User: Which surface of this DUF4136 domain-containing protein from Flavobacteriaceae does the minibinder cover?

Target: MKFIPFLLFFLILTSCNAPQAVYDYDQQINFSQYQTFDIYPDLRTGLSQLDEERLIKSARHQLQNKSLSHSTNPDLYLNIYSEEYRQQSDSRLGIGVGGGSRNVGVGVSGGIPLGGPETYLRLTFDLIDAKTDALVWQAVVESSFDLNASPTERQKRFDQIVQKALAGYPPKR

Starting binder: SLLGAMEYLMYRIERLIEFIRNFMEMMRRRRARRGGGSELTPEEREEVRSFRRTVKAEMEQIARMKRRIIKKFEELLAAQ

Model: Two binder helices lie across the target's strands and neighbouring loops. They cover a largely hydrophobic patch (Tyr40, Ile128, Leu135), the strand from Asn79 through Glu83 and Glu84 to Arg86, and the loop around Asp133. Structures and binding effects here are all calls from a prediction model, not measurements. Each round is compared with the reference, the best design so far.

User: What is the binding consequence of R15L+M26Y?

Model: Reduced binding is predicted. In helix 1, binder Arg15 grazes target Tyr81 and Glu83, while binder Met26 has no steady partner. The variant has no reliable pose, and those sparse contacts don't explain why.

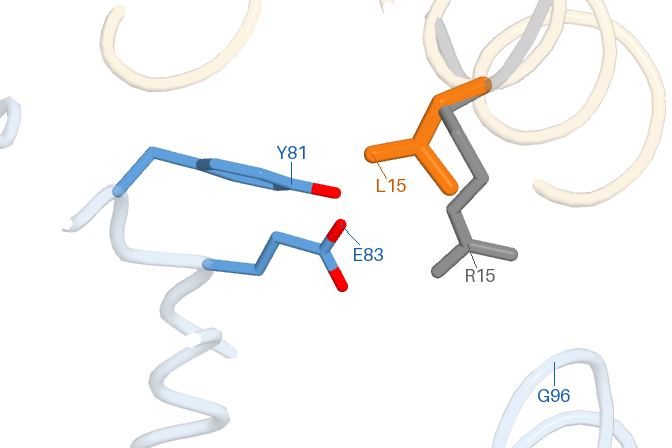
R15L overlaid on the earlier pose near target Tyr81 and Glu83, with the old side chain gray, the new orange and target residues blue. These views use one predicted model apiece and draw its polar contacts as dashes; a bond that most other predictions lack is treated as absent in the text.

User: Claim: E47D+Q61D beats the reference. Agree?

Model: Disagree; predicted binding is about equal. In helix 2, Asp47 forms a salt bridge with target Arg86 as the pose shifts and binder Glu46 loses its own. Asp61 gives up glutamine's hydrogen bonds to target Asn79 and the Arg44 backbone.

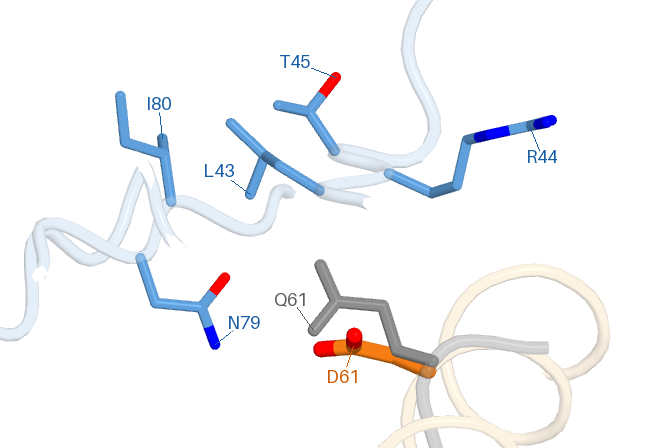
Q61D beside target Arg44 and Asn79.

User: Gain, loss or no change from Y11W+R12K?

Model: A predicted loss, with no dependable pose. In helix 1, Tyr11 rests on target Leu135 and hydrogen-bonds to Gln138, while binder Arg12 lies against target Tyr81. Tryptophan lacks the hydroxyl and lysine the flat guanidinium; either could matter.

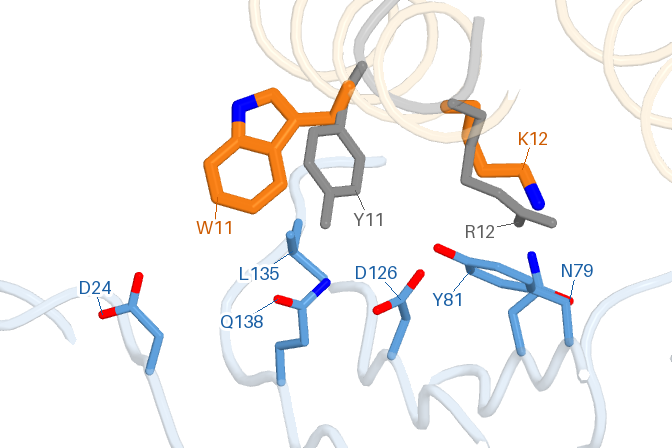
Y11W+R12K near target Tyr81, Leu135 and Gln138.

User: Is E47K+Q61R bad news for binding?

Model: Yes, predicted binding suffers badly, and no convincing pose emerges. Lys47 would bring positive charge toward target Arg86, and Arg61 toward target Arg44. Since aspartates are tolerated at both positions, repulsion or bulk is a plausible cause.

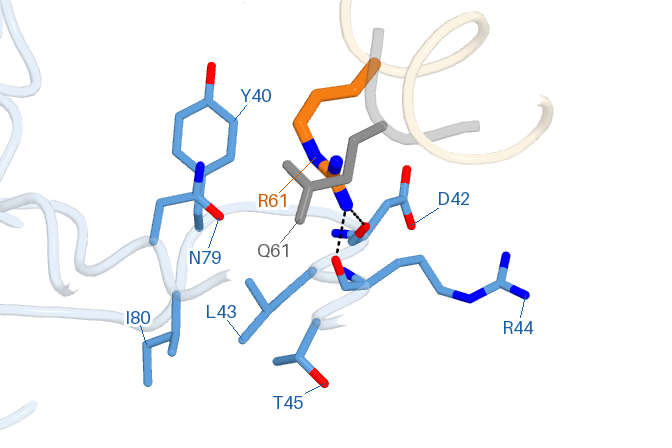
Q61R near target Arg44 and Asn79.

User: Hypothetically, would the binder grip its target less well with R15H+E43D, or better?

Model: Better, by prediction, so this becomes the reference. Unlike the loosely placed arginine, His15 sits against target Tyr81 and hydrogen-bonds to Glu83, a job suited to a polar ring. In helix 2, Asp43 meets target Pro117 instead of skimming Arg86 and Gln88. Either edit may contribute. The pose also shifts, bringing binder Glu58 near the like-charged target Glu83.

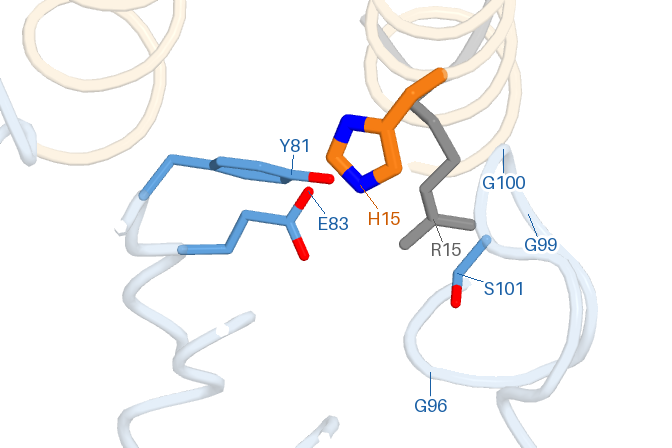
R15H beside target Tyr81 and Glu83.

User: May I ask whether E14H+R64K hurts binding?

Model: Yes, it is predicted to hurt. Position 14 in helix 1 has no steady partner either way. In helix 2, Lys64 gains a salt bridge to target Asp42 but loses arginine's hydrogen bond to that backbone and its packing against Arg44. Arginine's broader contact may matter more.

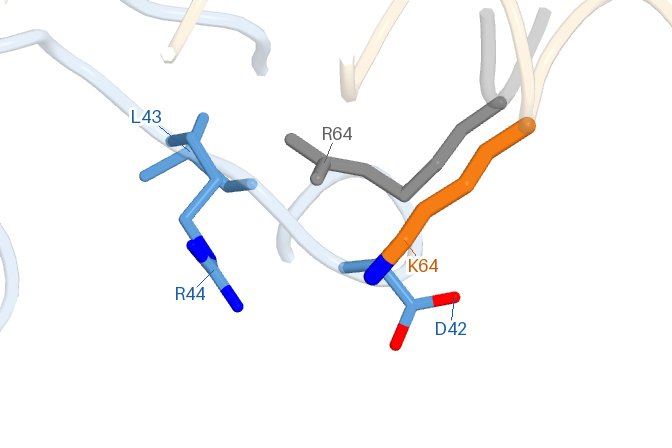
R64K beside target Asp42 and Arg44.

User: Summarise what H15R+S50I does to binding.

Model: Computed binding falls. Arg15 bonds to target Glu83 and Thr124 but lacks histidine's packing on Tyr81. In helix 2, Ile50 touches target Glu84 and Arg86, yet has no hydroxyl to keep serine's hydrogen bond to the Glu84 backbone.

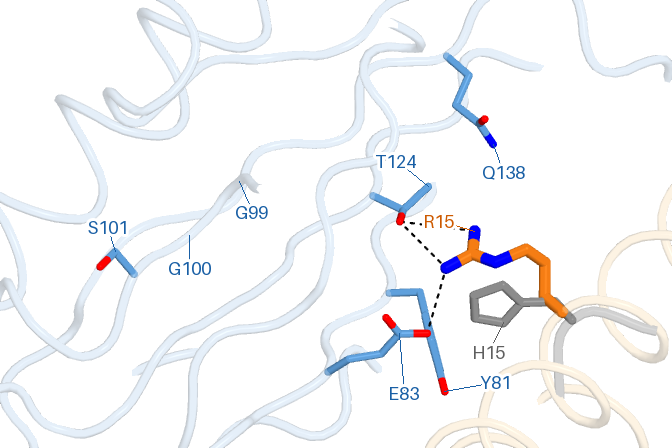
H15R near target Tyr81, Glu83 and Thr124.

User: Claim: H15K+S50I is a better binder than the reference.

Model: Disagree; it is predicted to bind worse. Lys15 only brushes target Tyr81 and loses the bond to Glu83, while Ile50 again forfeits serine's hydrogen bond. Both variants with S50I also remove His15, so the blame cannot be divided.

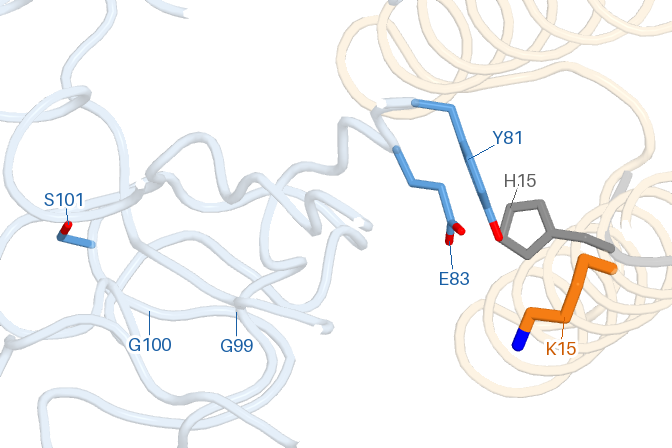
H15K near target Tyr81 and Glu83.

User: Does S1G+N22D bring a gain, a loss or no change?

Model: No real change is predicted. At the binder's tip, Gly1 keeps the backbone hydrogen bonds to target Lys131, Thr132 and Asp133, so serine's side chain looks dispensable. Position 22 in helix 1 has no steady contact before or after.

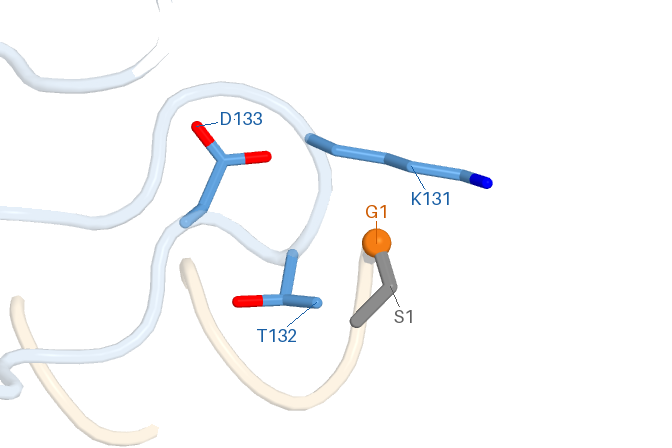
S1G beside target Lys131, Thr132 and Asp133.

User: Is A5N+A57L trouble?

Model: Yes, predicted binding drops steeply, leaving no trustworthy pose. Ala5 in helix 1 nestles against target Asp133, and Ala57 in helix 2 just reaches target Gly46. Larger side chains may not fit at one or both sites.

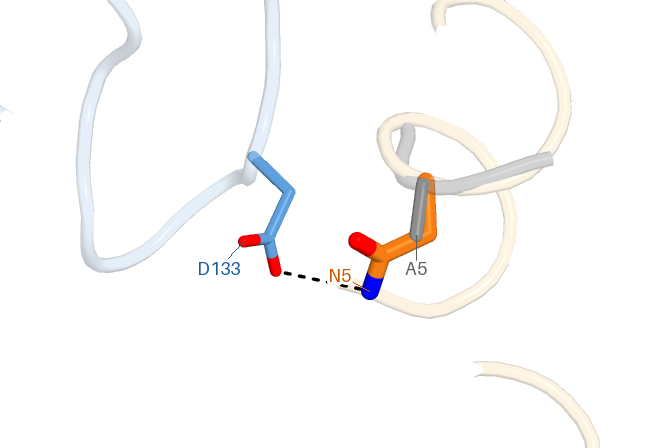
A5N beside target Asp133.

User: Suppose the binder carries E18D+E46D. Does its hold on the target weaken or strengthen?

Model: Neither, in the prediction. Position 18 in helix 1 goes from no steady contact to grazing target Ser101, while the shorter Asp46 in helix 2 loosens its contact with target Arg86. Both seem peripheral.

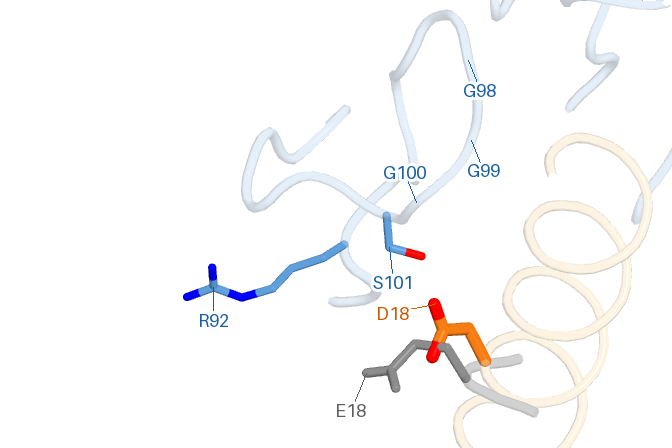
E18D near target Gly100 and Ser101.

User: I would like to know whether H15Q+R53H is bad news.

Model: Yes, weaker binding is expected. Gln15 scarcely reaches target Tyr81 and loses the bond to Glu83. In helix 2, His53 trades arginine's salt bridge with target Glu84 for a hydrogen bond to the Gly46 backbone. Either loss could be responsible.

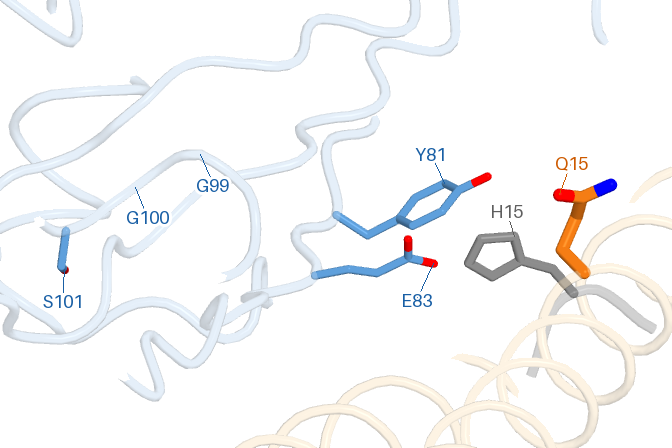
H15Q near target Tyr81 and Glu83.

User: What is the consequence of R29G+R68I?

Model: Predicted binding is reduced. In helix 2, Ile68 leans on target Tyr40 where arginine leans on Pro41. Position 29 has no steady partner, though glycine could destabilise helix 1. The contacts alone don't settle it.

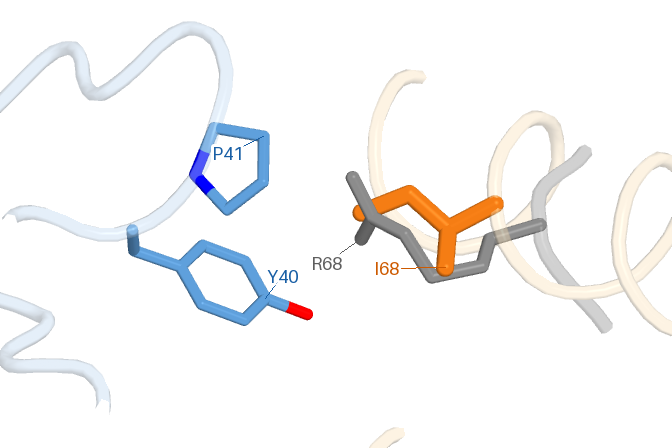
R68I beside target Tyr40 and Pro41.

User: Claim: Y8E+R33H improves on the reference.

Model: Disagree; it is predicted to bind far worse, with no credible pose. In helix 1, Tyr8 packs among target Tyr40, Ile128 and Leu135 and hydrogen-bonds to Asn79 and Asp126. Glutamate would put negative charge in that greasy site, beside an aspartate. That is the likelier culprit, but R33H also removes an arginine paired with target Asp90.

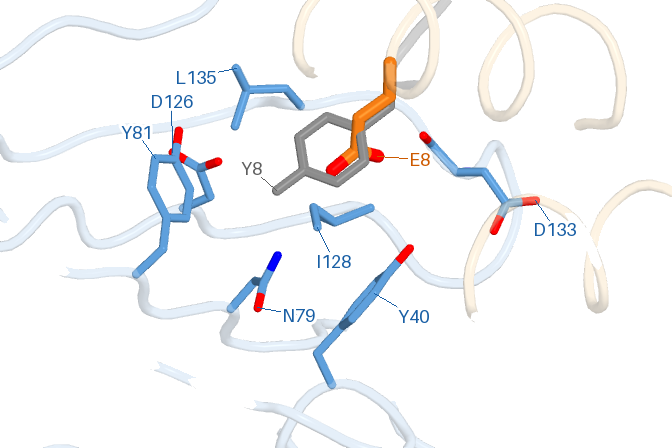
Y8E overlaid on the earlier pose among target Tyr40, Asp126, Ile128 and Leu135.

User: Gain, loss or no change from S1G+E58N?

Model: A large predicted gain, making this the reference. Gly1 keeps its backbone bonds. In helix 2, neutral Asn58 removes the like-charge pairing with target Glu83 and hydrogen-bonds to the Ser82 backbone. Nearby, binder Ser50 and Thr54 gain hydrogen bonds to target Glu84. Since S1G changes little alongside N22D, E58N is the probable driver, though it is never tried alone.

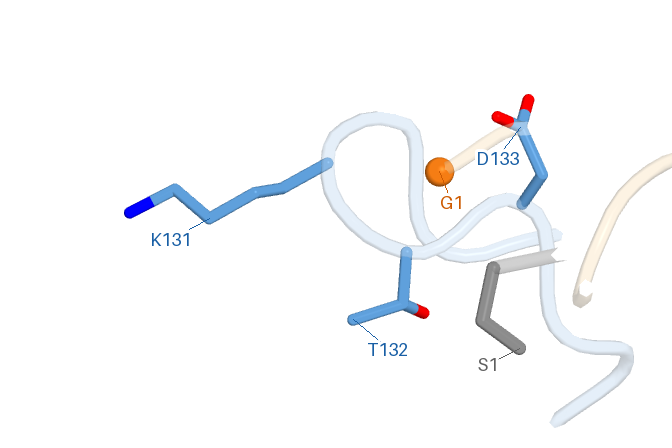
S1G beside target Lys131, Thr132 and Asp133.

User: Is G4N+E46A bad news for binding?

Model: No, it is predicted to be about neutral. In helix 1, Asn4 hydrogen-bonds to the target's Thr132 backbone, which glycine only skirts, and Ala46 settles against target Arg86. But the pose shifts and binder Gly1 loses its bonds to target Lys131 and Asp133, perhaps cancelling the benefit.

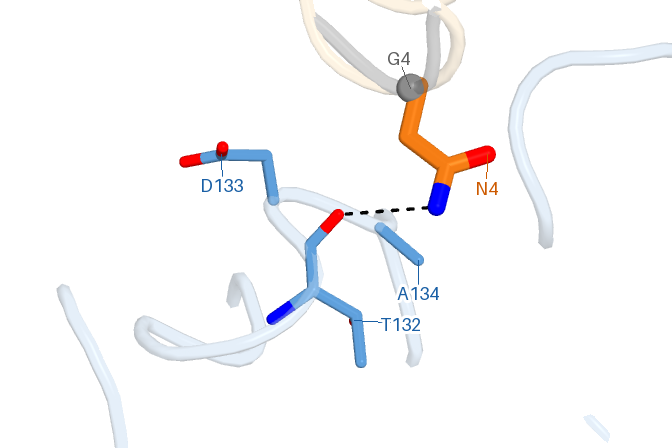
G4N near target Thr132, Asp133 and Ala134, with the old binder overlaid on the new pose.

User: Which design comes out best?

Model: The one carrying R15H+E43D and S1G+E58N, predicted to bind far better than the start, with a confidently modelled interface.

Final binder: GLLGAMEYLMYRIEHLIEFIRNFMEMMRRRRARRGGGSELTPDEREEVRSFRRTVKANMEQIARMKRRIIKKFEELLAAQ

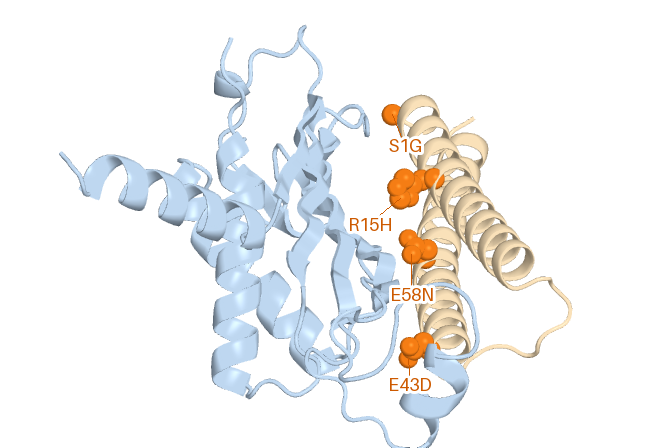
The final complex, with the target pale blue, the binder pale orange and side chains that differ from the start as orange spheres.

User: What does this target want from a binder?

Model: The predictions favor tyrosines at binder positions 8 and 11, covering target Leu135 and its surroundings while hydrogen-bonding to polar neighbours. They favor Arg12 and His15 against target Tyr81, with the histidine also bonding to Glu83. Along helix 2, they favor Ser50, Thr54 and neutral Asn58 bonding to the target strand, Arg53 pairing with target Glu84, and Arg64 and Arg68 against the target's Asp42 loop.

Binder positions 1, 18, 22 and 46 tolerate the changes tried. The predictions argue against acids at 8 or 58, positive charge at 47 or 61, and bulk at 5 or 57. Because the edits come in pairs, each single-position preference remains an inference.